Biochemist: The starting design is a nanobody against a DUF3509 domain-containing protein from Pseudomonas.

Target: MYLSHKLMDKYISRFTKETGCQLELERGPTGICFKAISTEGQCLGQRHLSTSQLGNGVLVQAVMLDFIAQVKRLQELGGKTVTTGSHSLRDDSGAAPRH

Starting nanobody: QVQLVESGGGLVQAGGSLRLSCAASGFTLSDKTVGWYRQAPGKQRELVAAIYRNGVKEYADFVKGRFTISRGNAKNTVYLQMNSLSVEDTAVYYCATLDDDDDYDEDFDYWGQGTQVTVSS

Predicted starting complex, target first:
Amino acid sequence: MYLSHKLMDKYISRFTKETGCQLELERGPTGICFKAISTEGQCLGQRHLSTSQLGNGVLVQAVMLDFIAQVKRLQELGGKTVTTGSHSLRDDSGAAPRH
Amino acid sequence: QVQLVESGGGLVQAGGSLRLSCAASGFTLSDKTVGWYRQAPGKQRELVAAIYRNGVKEYADFVKGRFTISRGNAKNTVYLQMNSLSVEDTAVYYCATLDDDDDYDEDFDYWGQGTQVTVSS
Repeated sequence: MYLSHKLMDKYISRFTKETGCQLELERGPTGICFKAISTEGQCLGQRHLSTSQLGNGVLVQAVMLDFIAQVKRLQELGGKTVTTGSHSLRDDSGAAPRH
Repeated sequence: QVQLVESGGGLVQAGGSLRLSCAASGFTLSDKTVGWYRQAPGKQRELVAAIYRNGVKEYADFVKGRFTISRGNAKNTVYLQMNSLSVEDTAVYYCATLDDDDDYDEDFDYWGQGTQVTVSS
């Protein structure tokens, strides 16, 4: 017994809405691999759900919610480009020196 | 009055390319999940690719980057671009859509009649 494409569409819609990532799905004989791809093409994470796991809607929901949370956490870390020498407070405090 | 019509099949040499089209009449495809399936003689029908309502794509593992599913926004059509074809791709190709009102015993409720793809060496 497998998760229907109707339920898959619901989880996929939530994932992309919450993360803004591309999602790639690959179906093989053992199950489906879900891969989150950033706009730069980097894999931010993946999950594999076996054929038997796909028949368990509670499990699928839990896995997908955890996957969303993980991707959002990684996006927050990866989206912060911290240049310690160019932070605005340091730039203000260091104004005018010329070595 | 709902109808799906596949086109673009034919005979092609190994290594060649074809583009299949799935056109809908009587309903809108752009808000539906659409799948491409194939069936070779003596084999079970198998999923090749699907495109979900928000544009996310699913491929069978045997596709390995050779095929691309896409939507034609203005034409109520879904495409399957097939490149690097081999004799193992010979089959009848069907498109199908989901109907939201039904049970999920098969997933897809509306099917086209199919288009033949034959790959020769």

How does it sit?

Structural biologist: All the structures and binding effects here are predicted, and none is measured. Numbering runs sequentially along each chain, with no antibody scheme. Residues I name up to 32 are the target's, and those from 33 onward are the binder's.

The binder's K57, Y59 and D61 pair backbone to backbone with a target strand at L25 and R27. Y52 and V56 in CDR2 lie between that strand and a helix, whose D9 meets T33 and R53. CDR3 reaches H5 and K6 on the same helix. Each step starts from the template, meaning the best design so far.

Biochemist: What does Y to D at position 59 do?

Structural biologist: Y59 makes backbone hydrogen bonds with target L25 and R27. The variant comes out far behind in the prediction, with no reliable placement on the target. Aspartate favors strands less than tyrosine does, so it may undermine the pairing.

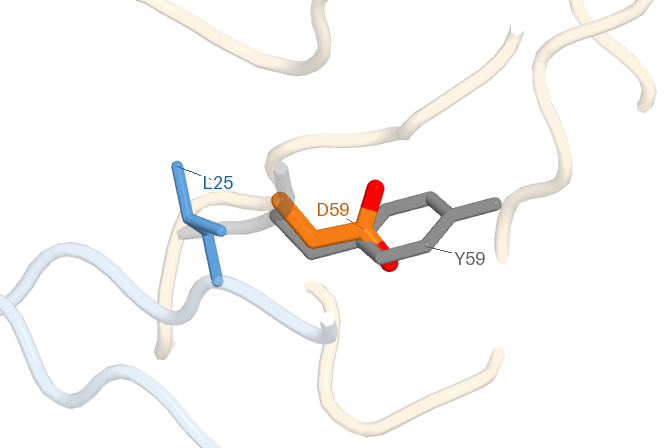
Y to D at position 59 beside target L25, with the old side chain gray, the new one orange and the target's residues blue. In every panel, a dashed line is a polar contact in that particular model; only those that persist from model to model count as bonds in the text.

Biochemist: And K to R at position 57, with D to P at position 100?

Structural biologist: K57 pairs with target L25, and D100 has a backbone hydrogen bond with K6. This pair comes out ahead and enters the template. R57 keeps the pairing, while P100 rests against D9. Proline may stiffen CDR3 usefully, but neither replacement can be credited alone.

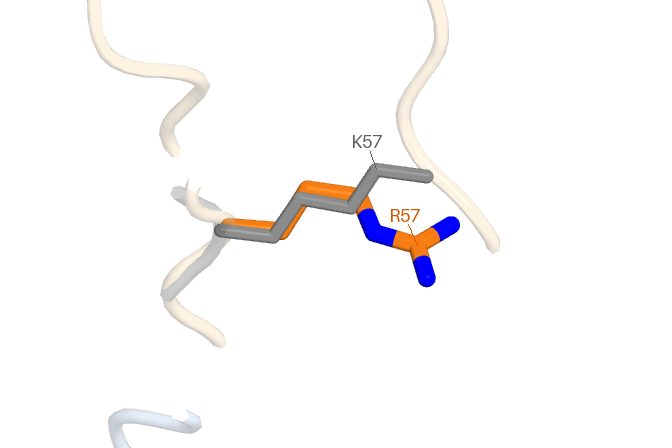
K to R at position 57, with no target residue close enough to draw.

Biochemist: What about Y to R at position 52 and Y to T at position 104?

Structural biologist: Y52 lies against target H5, M8, D9 and I12, while Y104 grazes K6. The prediction puts this behind the template. R52 bonds to Y2, forms a salt bridge with D9 and still touches I12, but T104 has no lasting contact. The new polar links probably cannot replace the ring's broad packing.

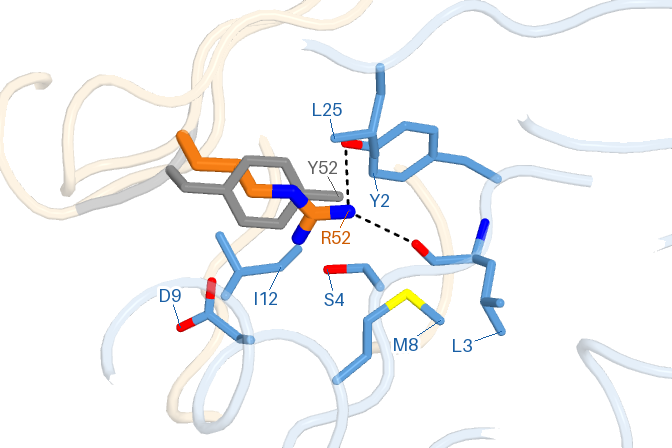
Y to R at position 52 among target Y2, M8, D9 and I12.

Biochemist: Suppose Y to L at position 52, N to L at position 54 and D to K at position 107?

Structural biologist: Y52 covers the helix, N54 hydrogen-bonds to target T16, and D107 to H5. The design falls far behind, without a dependable pose. Losing the ring or bringing a positive charge near K6 could each contribute.

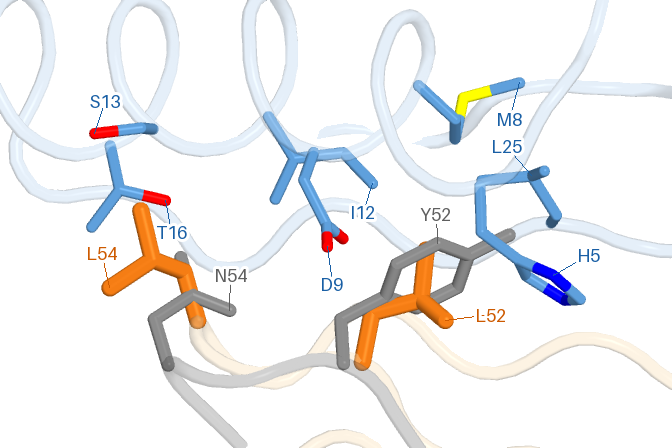
Y to L at position 52 and N to L at position 54, near target H5, M8, D9, I12 and T16.

Biochemist: How does V to S at position 56 fare?

Structural biologist: V56 sits against target I12 and L23. Serine comes out ahead and is carried forward. It keeps both contacts and hydrogen-bonds to the L23 backbone, while N54 gains a backbone bond with Q22, and R57 with L23. A small polar side chain seems to suit this strand edge.

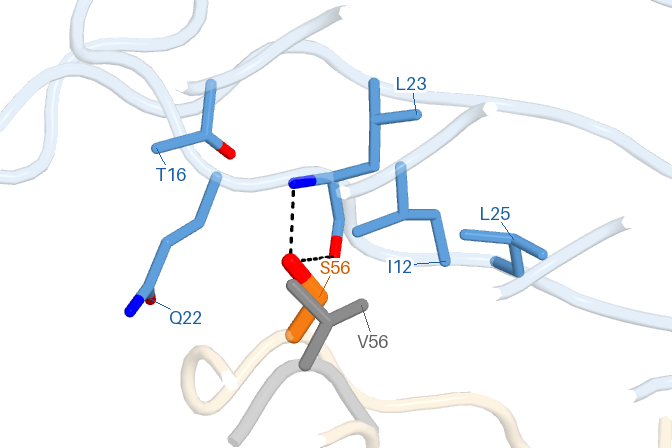
V to S at position 56, near target I12, Q22 and L23.

Biochemist: And E to F at position 58?

Structural biologist: E58 bonds to target H5, touches L25 and forms a salt bridge with R27. Phenylalanine ends up behind. Its ring meets H5, L25 and I32, but the salt bridge goes, as does D61's backbone bond with R27. Charge pairing appears more valuable here than added hydrophobic surface.

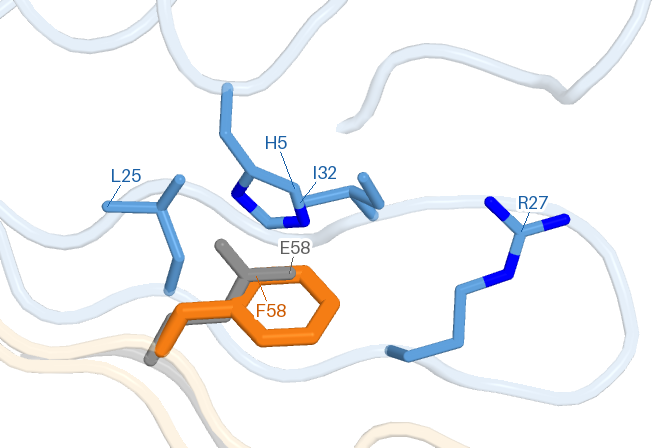
E to F at position 58 among target H5, L25, R27 and I32.

Biochemist: What happens with L to Q at position 98?

Structural biologist: L98 leans on target H5 and K6. The prediction is about level, so the template stays. Q98 only brushes K6, whose backbone bond shifts from D102 to D103. The loop may compensate by rearranging.

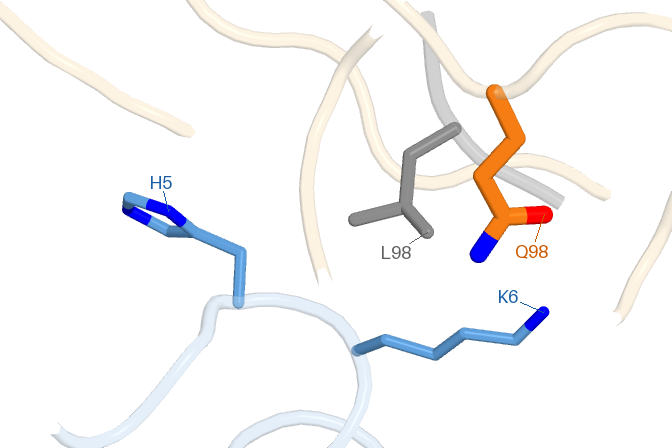
L to Q at position 98 beside target H5 and K6.

Biochemist: And E to R at position 58?

Structural biologist: That glutamate contacts target H5 and L25 and pairs with R27. Arginine comes out far behind, and no trustworthy complex emerges. Repulsion from R27 would explain why reversing the charge costs more than removing it.

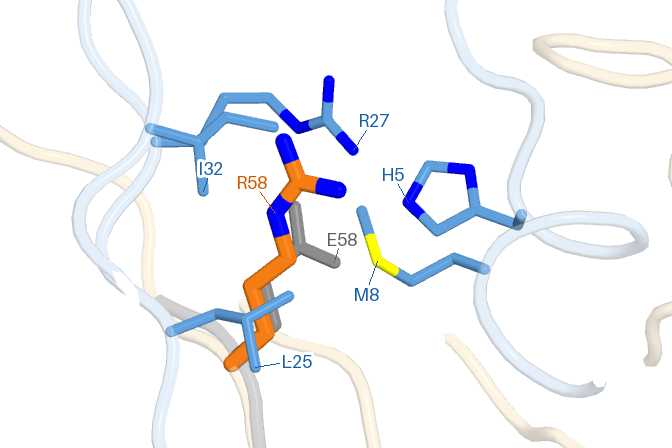
E to R at position 58, laid onto the earlier pose near target H5, L25 and R27.

Biochemist: What of T to I at position 33, L to V at position 98 and D to I at position 99?

Structural biologist: T33 in CDR1 hydrogen-bonds to target D9, L98 contacts H5 and K6, and D99 skims K6. Together the replacements come out ahead, giving a new template. I33 packs against H5 and D9, V98 against K6, and I99 remains peripheral. D101 gains a salt bridge with K6, and Y104 a backbone bond with S4. Better helix packing and a resettled CDR3 are plausible causes, though the contributions cannot be separated.

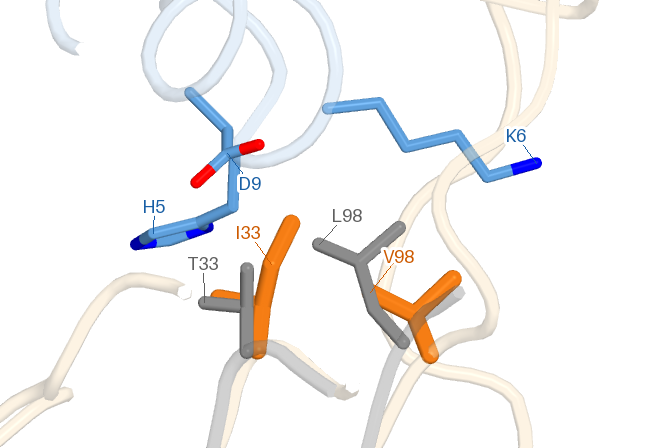
T to I at position 33 and L to V at position 98, beside target H5, K6 and D9.

Biochemist: How about G to L at position 55 with R to S at position 57?

Structural biologist: G55 lightly touches target Q22, and R57 pairs with the backbone of L23 and L25. This step lands far behind, with no convincing pose. The CDR2 turn may need glycine's flexibility, or serine may support the strand poorly.

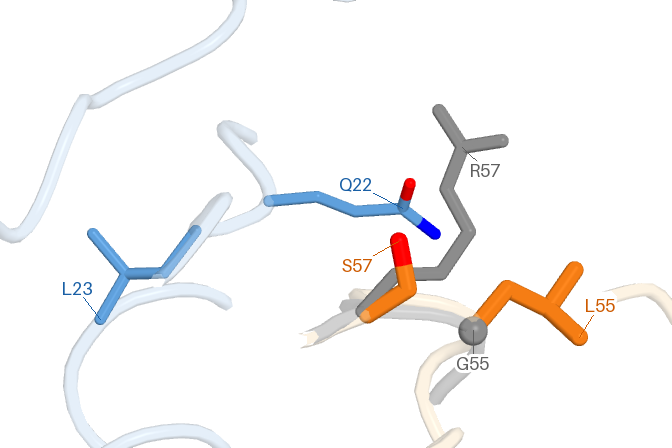
G to L at position 55 and R to S at position 57, laid onto the earlier pose near target Q22 and L23.

Biochemist: And R to Y at position 53 with S to F at position 56?

Structural biologist: R53 forms a salt bridge with target D9, while S56 nestles against I12 and L23. The variant trails far behind and cannot be placed reliably. It gives up a charge pair, and phenylalanine probably crowds the space between helix and strand.

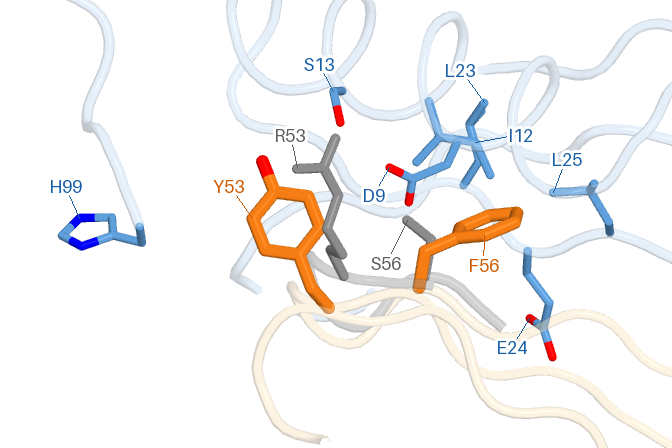
R to Y at position 53 and S to F at position 56, laid onto the earlier pose near target D9, I12 and L23.

Biochemist: Take N to S at position 54, D to I at position 101 and D to N at position 107.

Structural biologist: N54 bonds with target T16 and Q22, D101 pairs with K6, and D107 holds S4 and H5. The combination comes out behind. S54 still reaches T16 and Q22, but I101 has no stable contact and N107 merely grazes K6. Removing two acids likely loosens CDR3.

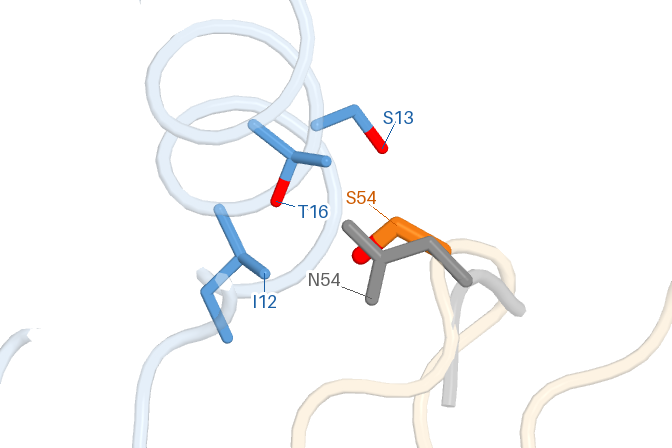
N to S at position 54 near target I12, S13 and T16.

Biochemist: What does D to W at position 101 do alone?

Structural biologist: D101 makes a salt bridge with target K6. Tryptophan finishes behind in the prediction. It finds no steady partner, and although D102 takes over the bridge, Y104 loses its contacts with S4 and K6. Aspartate may help keep the loop seated.

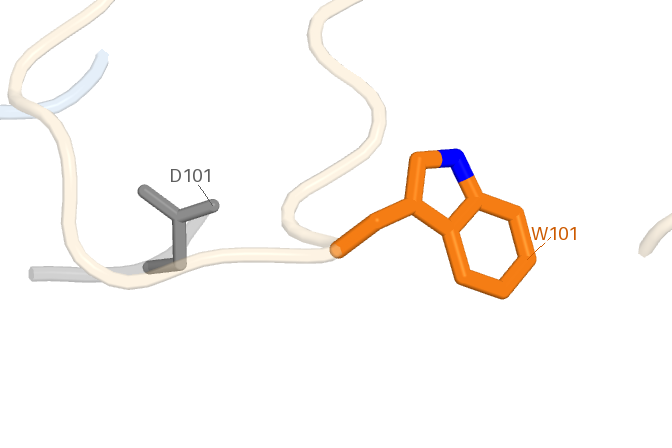
D to W at position 101, with the old binder laid onto the new pose and no target residue close enough to draw.

Biochemist: And N to T at position 54, S to V at position 56 and E to D at position 106?

Structural biologist: N54 bonds with target T16 and Q22, S56 with L23, and E106 pairs with K6. This set comes out behind. D106 keeps the salt bridge, but T54 only rests on S13, and V56 on I12 and L23. The lost CDR2 hydrogen bonds are a likely cost.

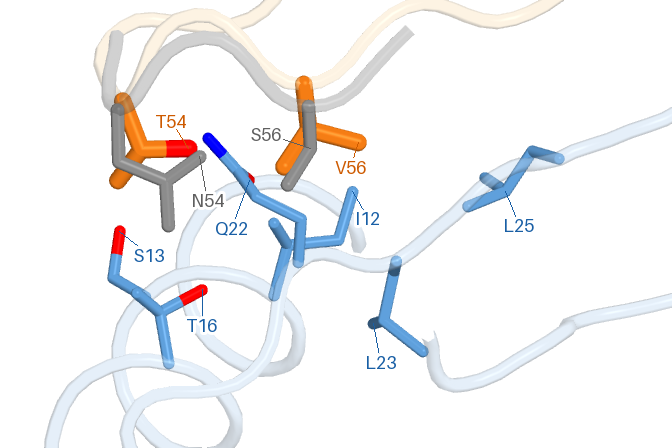
N to T at position 54 and S to V at position 56, near target I12, S13, T16 and L23.

Biochemist: What if S to T at position 56 accompanies E to D at position 106?

Structural biologist: Again S56 contacts target I12 and L23, and E106 contacts K6. The result is roughly a tie, leaving the template unchanged. T56 keeps the packing and bonds to Q22, while D106 holds K6 and adds a backbone bond with S4. CDR3 shifts as in the previous step, losing D101's bridge, which suggests that step's setback lies in CDR2.

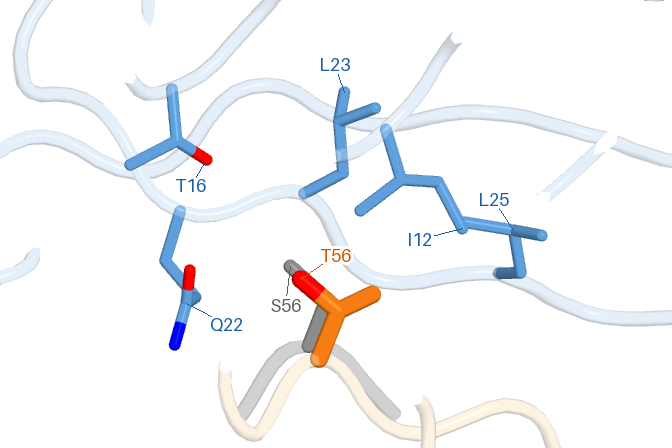
S to T at position 56 near target I12, Q22 and L23.

Biochemist: How do G to A at position 55 and I to S at position 99 fare?

Structural biologist: G55 just brushes target Q22, as I99 does K6. The pair comes out behind. Both contacts stay marginal, so they explain little. Strain in the turn is possible, and CDR3 also rearranges, losing the D101 and D103 bonds with K6.

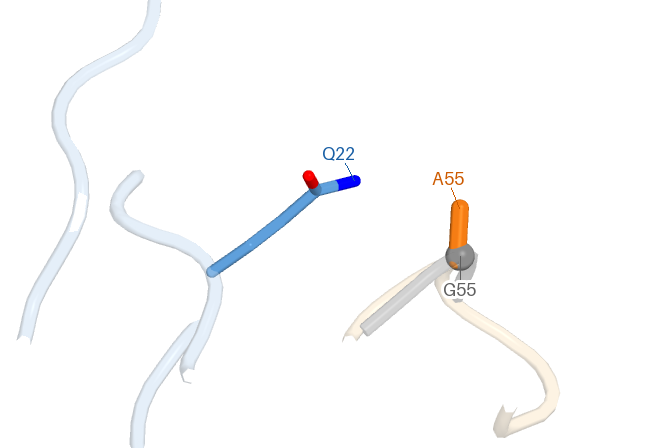
G to A at position 55 beside target Q22.

Biochemist: And N to I at position 54?

Structural biologist: N54 hydrogen-bonds with target T16 and Q22. Isoleucine comes out about even and is not kept. It lies against S13 and T16 and preserves the backbone bond with Q22, so packing apparently offsets the lost hydrogen bonding.

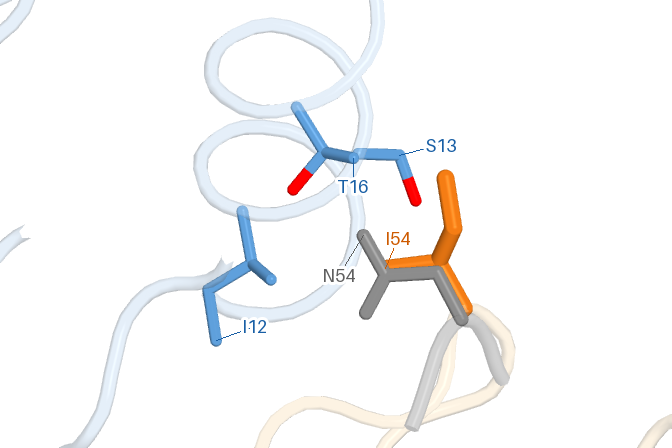
N to I at position 54 near target I12, S13 and T16.

Biochemist: What about G to Y at position 55 with S to D at position 56?

Structural biologist: G55 skims target Q22, and S56 touches I12 and bonds to the L23 backbone. The prediction leaves this far behind, with no credible pose. Tyrosine may distort the turn, and aspartate would put a charge against hydrophobic side chains.

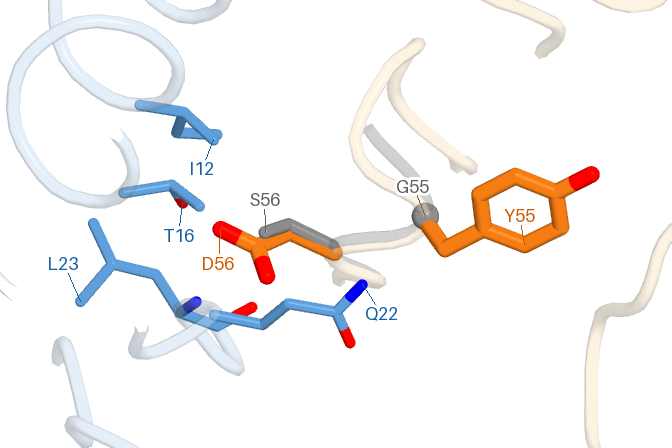
G to Y at position 55 and S to D at position 56, laid onto the earlier pose near target I12, Q22 and L23.

Biochemist: Which design is best overall?

Structural biologist: The template from the ninth step. It carries T to I at position 33, V to S at 56, K to R at 57, L to V at 98, D to I at 99 and D to P at 100. It comes out far ahead of the start in the prediction, with a confidently modelled interface.

Final nanobody: QVQLVESGGGLVQAGGSLRLSCAASGFTLSDKIVGWYRQAPGKQRELVAAIYRNGSREYADFVKGRFTISRGNAKNTVYLQMNSLSVEDTAVYYCATVIPDDDYDEDFDYWGQGTQVTVSS

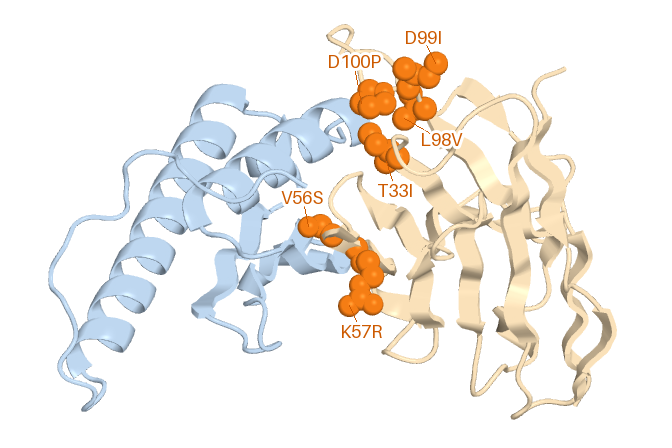
The whole final complex, with the target pale blue, the binder pale orange and side chains that differ from the start as orange spheres.

Biochemist: So what does this target want from a binder?

Structural biologist: The predictions favor backbone pairing from binder positions 57, 59 and 61 along the target's L23 to R27 strand, with tyrosine at 59 and glutamate at 58 facing R27. Position 56 does best with a small hydroxyl side chain, while 54 accepts asparagine or isoleucine. Acidic CDR3 residues at 101, 106 and 107 suit the target's H5 and K6. Combined replacements also point, less certainly, to an aromatic ring at 52 and isoleucine at 33 on the helix, arginine at 53 for D9, and glycine at 55.

They disfavor aspartate at 59, losing or reversing the charge at 58 and large hydrophobic residues at 101. A side chain at 55, or bulk or negative charge at 56, is probably best avoided too.